# Interface mutations in a nanobody designed against ParE

The starting design was a 113-residue nanobody (VHH) modelled against a largely helical face of the plasmid stabilization system protein ParE.

Starting nanobody: QVQLQESGGGLVQAGGSLRLSCAASGNTFSIGFIGWYRQAPGKEREFVAAINWDGETLYADSVKGRFTISRDNAKNTVYLQMNSLKPEDTAVYYCASPSTNYWGQGTQVTVSS

ParE target: MAGKQEKLVVEWTKTAEIQFFHILNYWTERNKSTRYAENLTELVWERTEFIAENPYASIEIVLQDVRKATLGHFSIFYRIGESKILIMAFWDNRQDPEKLYSILKNDNFR

Structure prediction before any mutation:
């Protein structure tokens, strides 16, 4: 069995971490409970684990070498590196797509 | 490979204090988003507190006002200061970050009445 198979390490850009943390804070304050944030964090870790095991399964988007994986109303944008998956954005799909494009285009300045 | 190592647990009387540390080691990786989680025997793992790269924080309602998470980027370490401890805080405490994708062995905190 492949329990210790070579697996890409998941790493997040500062931008992606801030986006994710902001969403957790938003729902915690709105719901007056961390339950949603806890559940979303578990789903995100499961999804990023799947990405690390299956890096090419998601669709490459217009920006070269950037792939998109969905998770409910959110999208996870990532690049595949030599030994890692770099999470570039964690995005609420209902937000302004121009802002998303700017983030993905300029992320190599983090 | 980056590893996170928890330390600082122990036995303390109710009302007491402990400070937990989560140190990153193993490569040039800088600690970014770090969360503290805890698990008591027979219970699901639950969120305690988190801090991001910029120092913004998030706390579970059960620990707000009693616990403080902080970071020292120069030491690549995150701290959880736990004050006014209650027997309900008894658990193994884990730190984790998205970039490690794993839970360490944790540090035991036991609060006696």
């Amino acid at each position: 069995m492949a329990g210790k198979q070579e697996k890409l390490v998941v790493e997040w850009t500062k931008t992606a971490e801030i986006q994710f943390f902001h969403i957790l804070n938003y729902w915690t304050e709105r719901n007056k409970s961390t339950r949603y944030a806890e559940n979303l964090t578990e789903l995100v870790w499961e999804r990023t684990e799947f990405i690390a095991e299956n890096p090419y399964a998601s669709i490459e988007i217009v920006l070269q070498d950037v792939r998109k994986a969905t998770l409910g109303h959110f999208s996870i944008f990532y690049r595949i590196g030599e030994s890692k998956i770099l999470i570039m954005a964690f995005w609420d799909n209902r937000q302004d797509p121009e802002k998303l494009y700017s983030i993905l285009k300029n992320d190599n300045f983090r | 490979q980056v590893q996170l190592q928890e330390s600082g647990g122990g036995l303390v009387q109710a009302g007491g204090s402990l400070r937990l540390s989560c140190a990153a080691s193993g490569n040039t990786f800088s600690i970014g988003f770090i969360g503290w989680y805890r698990q008591a025997p027979g219970k699901e793992r639950e969120f305690v507190a988190a801090i991001n790269w910029d120092g913004e924080t998030l706390y579970a309602d059960s620990v707000k006002g009693r616990f403080t998470i902080s970071r020292d980027n120069a030491k690549n370490t995150v701290y959880l200061q736990m004050n006014s401890l209650k027997p309900e805080d008894t658990a193994v405490y884990y730190c984790a970050s998205p970039s490690t994708n794993y839970w360490g062995q944790g540090t035991q905190v036991t609060v006696s009445s």

Residues are numbered sequentially along each chain, without an antibody numbering scheme. ParE F21 lay among nanobody residues F33 of CDR1 and A50, N52, E56 and L58 of CDR2. A second aromatic residue, ParE W45, met A96 and P98 of CDR3 and framework W103, while framework F47 rested against ParE T34 and E38.

All structures, and the effect of each mutation on binding, were predicted by computer rather than measured. Each variant was made from and compared with the best nanobody up to that point, termed the reference.

## CDR1 and the surroundings of ParE E17

F33N replaced a phenylalanine that lay against ParE F20, F21 and L24 and hydrogen-bonded to E17 through its backbone. Predicted binding was stronger, and the variant became the reference. N33 kept the backbone bond and the F21 contact, and added hydrogen bonds to the side chain and backbone of ParE E17. These polar interactions, well suited to an amide, probably outweighed the lost hydrophobic contact.

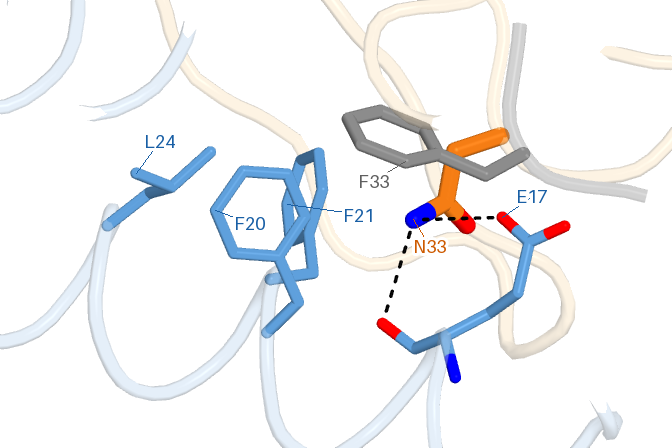
F33N beside ParE E17, F20, F21 and L24, with the old side chain in gray, the new one in orange and target residues in blue. Only one of the repeated predictions is pictured each time, with dashes for its possible hydrogen bonds; the text follows the consensus of the predictions, so the two can differ.

G32D and N33D altered a glycine that grazed ParE E17 and the asparagine bonded to it. The pair greatly weakened predicted binding and was dropped. No reliable binding geometry emerged. Carboxylates near E17 would be expected to repel it, and aspartate lacks the amide's hydrogen-bond donor, although neither mutation was examined alone.

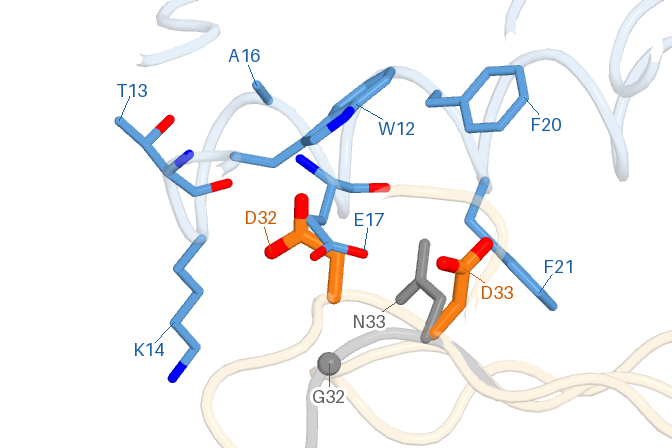
G32D and N33D superimposed on the reference pose, near ParE K14, E17, F20 and F21.

F29Y added a hydroxyl to a CDR1 ring that had no consistent contact with ParE. Predicted binding was essentially unchanged, so F29 stayed. The tyrosine likewise made no lasting contact, which probably explained the indifference.

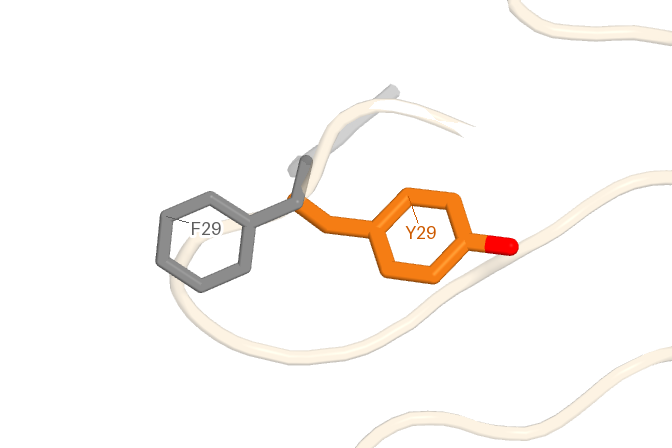
F29Y, with no ParE residue near enough to be shown.

## CDR2 and CDR3 around ParE F21 and W45

D54L was combined with N101R. In the reference, D54 only brushed ParE K14 and I18, and N101 leaned on ParE W45. This variant was predicted to bind more strongly, and both mutations were carried forward. L54 settled against ParE I18, while R101 kept the W45 contact and formed salt bridges with ParE E42 and E49. Elsewhere, nanobody Y37 and A96 gained contact with W45 and nanobody W53 bonded to ParE E17, though some other contacts were lost. A hydrophobic partner for I18 and a positive charge beside an acidic patch were both plausible contributors.

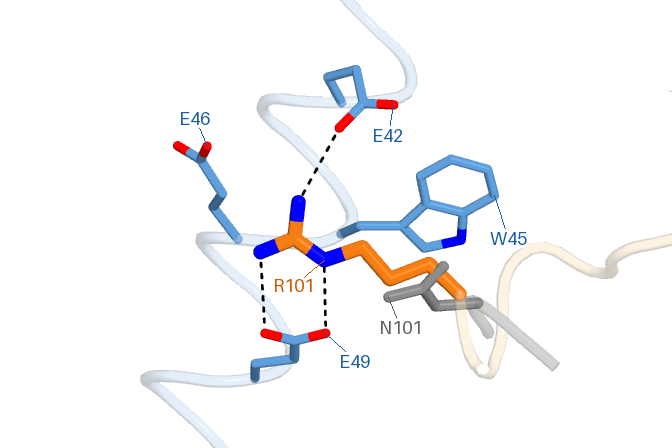
N101R with ParE E42, W45, E46 and E49.

The next variant carried A50Y, E56D and A96G. Nanobody A50 had skimmed ParE F21, E56 had touched that ring and hydrogen-bonded to ParE H22, and A96 had adjoined ParE W45. Predicted binding fell sharply, and the reference stood. The complex could not be placed with confidence. Crowding by tyrosine, the shorter reach of aspartate or the loss of alanine's methyl group could each have contributed.

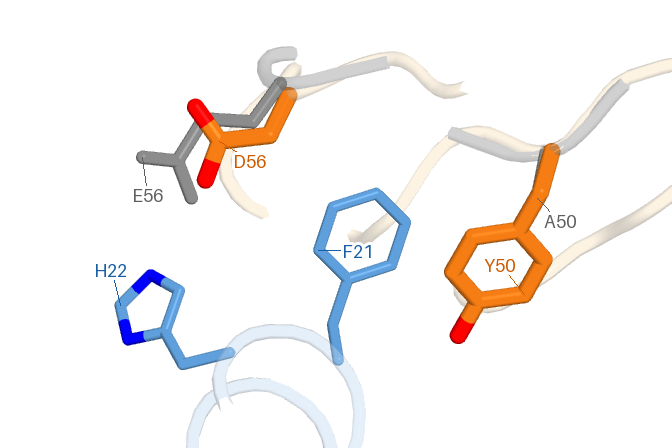
A50Y and E56D overlaid on the reference pose, beside ParE F21 and H22.

E56S, L58F and S97W changed the same glutamate, a leucine lying along ParE F21, L24, N25 and T28, and a serine whose backbone bonded to ParE W45. The result was far weaker predicted binding, and the set was discarded. The pose was uncertain, but the larger rings may have been hard to accommodate, and serine at 56 may have fallen short of ParE H22.

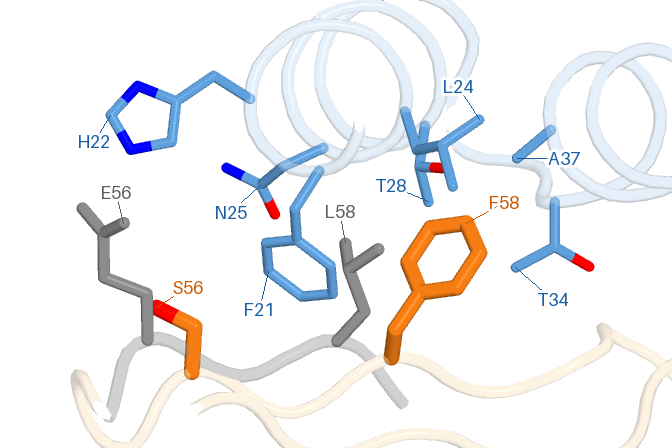
L58F and E56S near ParE F21, H22, L24, N25 and T28.

R101G, made alone, removed the side chain that paired with ParE E42 and E49 and lay against W45. Binding was predicted to be much weaker, so arginine was retained. G101 formed no salt bridges and scarcely reached W45. Nanobody A96 also lost W45, and W53 lost ParE E17, although N33 and S99 picked up contacts. The cost probably reflected lost packing, lost charge pairing or a more flexible CDR3.

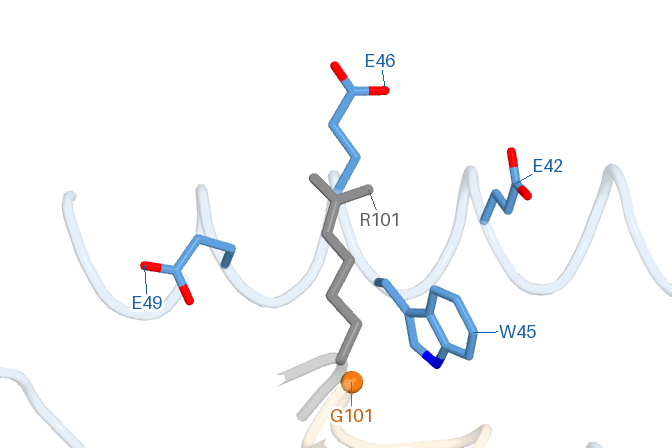
R101G with ParE E42, W45, E46 and E49.

E56D, T100D and R101Y together replaced the partner of ParE H22, a threonine at the fringe of ParE W45, and the salt-bridging arginine. Here predicted binding dropped steeply, and none was kept. No dependable pose was obtained. Removing a positive charge and adding a negative one near the ParE glutamates was likely unfavorable, and shortening residue 56 may have added to the cost.

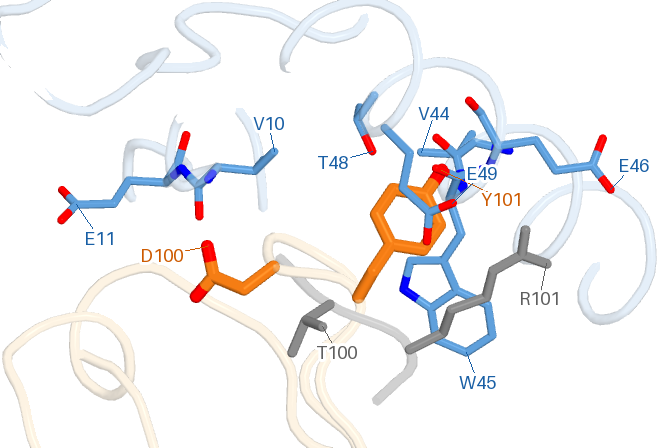
R101Y and T100D placed on the reference pose, with ParE V10, W45, E46 and E49.

## The binder surface facing ParE K14 to N25

G32R, W53R and T57Y were introduced together. Nanobody W53 had covered ParE K14, E17 and I18 and hydrogen-bonded to E17, whereas G32 and T57 had made only glancing contacts. The variant was predicted to bind far more weakly and was set aside. Its contacts could not be assigned reliably. Arginine may have been a poor substitute for the aromatic ring beside positively charged K14, or too bulky for the glycine site.

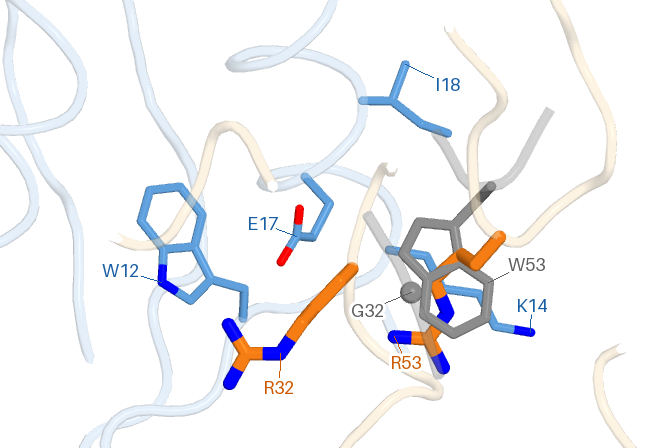
W53R and G32R near ParE W12, K14, E17 and I18.

T57Y was then examined alone, replacing a threonine that just reached ParE F21 and N25. It made little difference to predicted binding and was not adopted. The tyrosine only grazed F21. The preceding loss therefore probably involved one or both arginines.

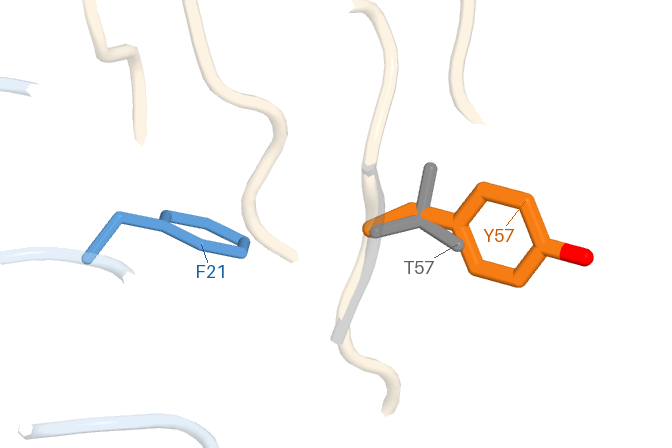
T57Y beside ParE F21.

## Contacts with ParE H22, W12 and W45

E56Q and L58V, at CDR2 positions spanning ParE F21 to T28, were combined with P98D. The proline had contacted ParE W12, E17 and F20, with backbone hydrogen bonds to W12 and W45. A large loss of predicted binding followed, leaving the reference in place. The arrangement of the complex was uncertain. Aspartate among aromatic rings and near E17 was a plausible liability, but the CDR2 mutations could also have been responsible.

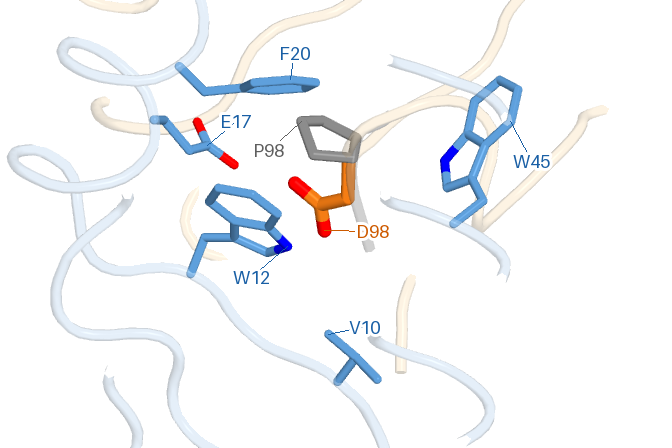
P98D superimposed on the reference pose, among ParE V10, W12, E17, F20 and W45.

E56F and R101L put hydrophobic side chains in place of the residues bonded to ParE H22 and to ParE E42 and E49, respectively. Predicted binding was much weaker, and neither was retained. Although no trustworthy pose was available, neither new side chain could have supplied those polar interactions.

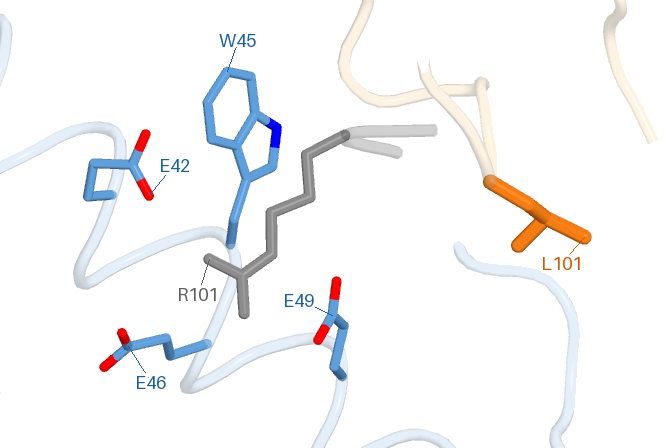
R101L overlaid on the reference pose, with ParE E42, W45, E46 and E49.

E56Y and L58Y placed tyrosines at two positions that had shared ParE F21 and extended to H22 and T28. They weakened predicted binding severely and were dropped. The nanobody had no well-defined placement, possibly because the rings crowded the ParE helix or because the bond to H22 was disrupted.

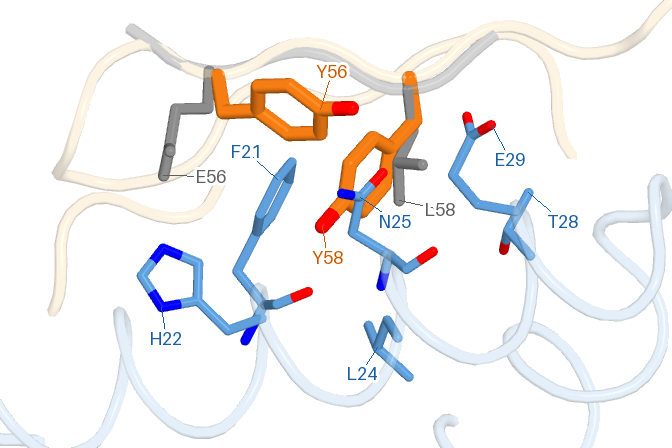
L58Y and E56Y placed on the reference pose, along ParE F21, H22, L24, N25 and T28.

G32R and R101V exchanged the glycine bordering ParE E17 and the arginine engaging ParE E42, W45 and E49. Modelled binding was far weaker, so the reference was unchanged. With the pose unresolved, either bulk in CDR1 or a short, branched residue at 101 might have been the cause.

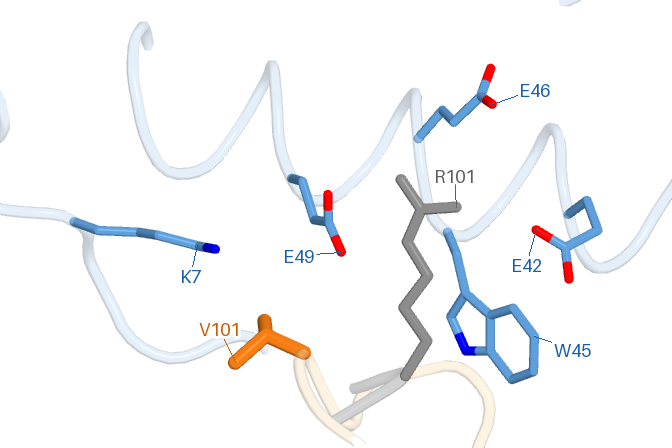
R101V superimposed on the reference pose, near ParE E42, W45, E46 and E49.

W53Y, L58I and P98L altered the tryptophan over ParE K14, E17 and I18, the leucine along ParE F21 to T28, and the proline beside ParE W12, E17 and F20. Predicted binding strengthened, and this variant became the reference. Y53 retained ParE K14, I58 retained F21, L24 and N25, and L98 kept the backbone bond to W45. Nanobody N33 and A50 regained ParE F21, and the S99 backbone bonded to ParE W12, while nanobody Y37, A96 and S97 lost interactions with W45. Preserving aromatic or aliphatic character may have let the loops resettle, but the contacts did not clearly explain the gain.

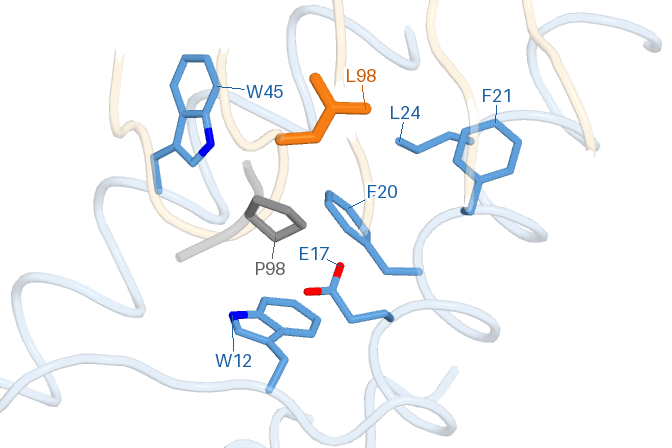
P98L among ParE W12, E17, F20, F21, L24 and W45.

## CDR1 and CDR3 near ParE W12

F29Y and S30G changed two CDR1 residues without persistent target contacts. Predicted binding stayed about level, and the pair was not adopted. Y29 now reached ParE K14, while G30 remained unengaged, suggesting that this peripheral contact added little.

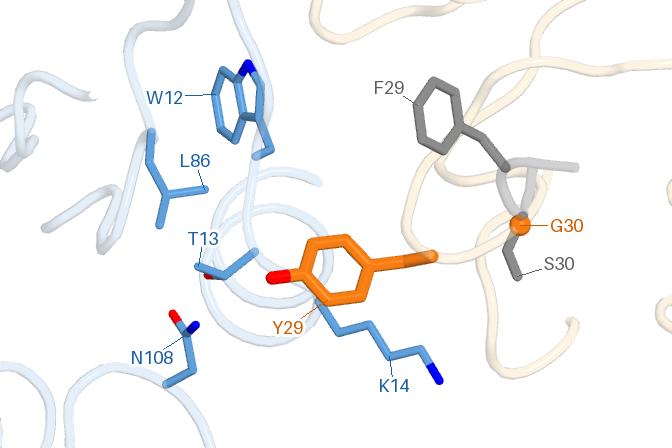
F29Y and S30G, with the earlier nanobody overlaid on the new pose, near ParE W12, T13 and K14.

S99T was paired with R101S. Nanobody S99 had touched ParE W12 and hydrogen-bonded to W12 and E17, and R101 had lain against ParE W45 with a salt bridge to E49. Predicted binding was comparable to that of the reference, which was kept. T99 preserved the hydrogen bonds and added packing against ParE E17 and F20, while S101 lost the salt bridge but still met W45. Nanobody S97 also regained its bond to W45, and L98 reached ParE T41. Arginine was thus dispensable in this setting, perhaps because serine, unlike glycine, maintained the W45 contact, or because T99 compensated.

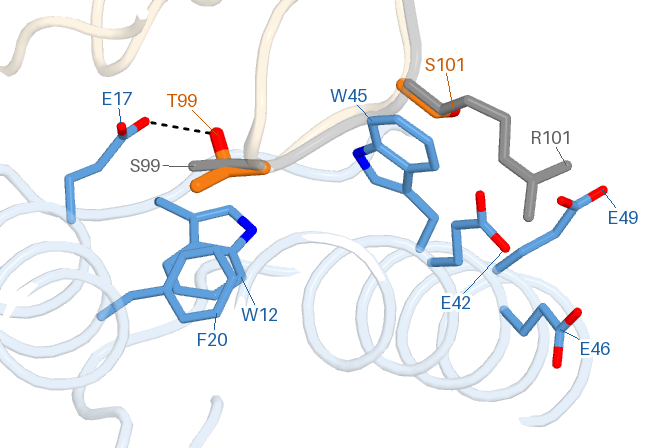
S99T and R101S with ParE W12, E17, F20, W45 and E49.

## The interface as a whole

The best design carried F33N, W53Y, D54L, L58I, P98L and N101R. Its predicted binding was far stronger than that of the starting nanobody, and its interface was modelled with confidence.

Final nanobody: QVQLQESGGGLVQAGGSLRLSCAASGNTFSIGNIGWYRQAPGKEREFVAAINYLGETIYADSVKGRFTISRDNAKNTVYLQMNSLKPEDTAVYYCASLSTRYWGQGTQVTVSS

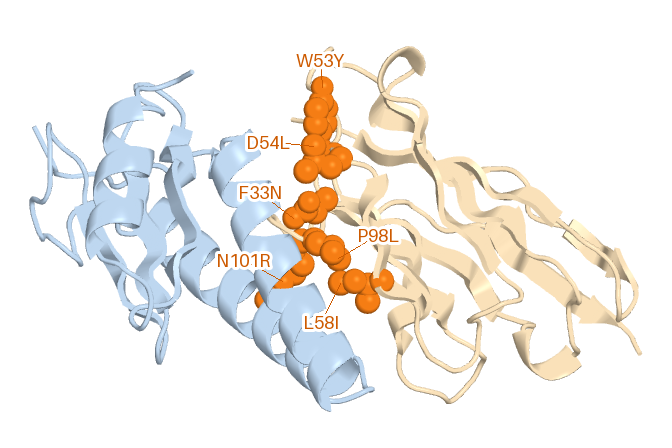
The final complex, with ParE in pale blue, the nanobody in pale orange and side chains that differ from the start as orange spheres.

The predictions favored a binder that covered ParE F21 and W45 while satisfying nearby polar groups. The clearest single gain came from asparagine at nanobody position 33, bonded to ParE E17. In CDR2, the favored combination had a small residue at 50, an aromatic at 53 against ParE K14, leucine at 54 against I18, glutamate at 56 toward H22, and leucine or isoleucine at 58 along the helix. In CDR3, it had nonpolar proline or leucine at 98, serine or threonine at 99 beside ParE W12 and E17, and a side chain at 101 that met W45, with arginine also pairing with E49. Framework F47 and W103 completed the surface, whereas positions 29, 30 and 57 tolerated the changes tried.

The predictions argued directly against glycine at 101. They also disfavored variants with charged residues at 32, 33, 53 or 98, large rings at 50, 58 or 97, hydrophobic replacements at 101, or any tested replacement of E56, although those mutations occurred only in combinations and their individual costs remained unknown.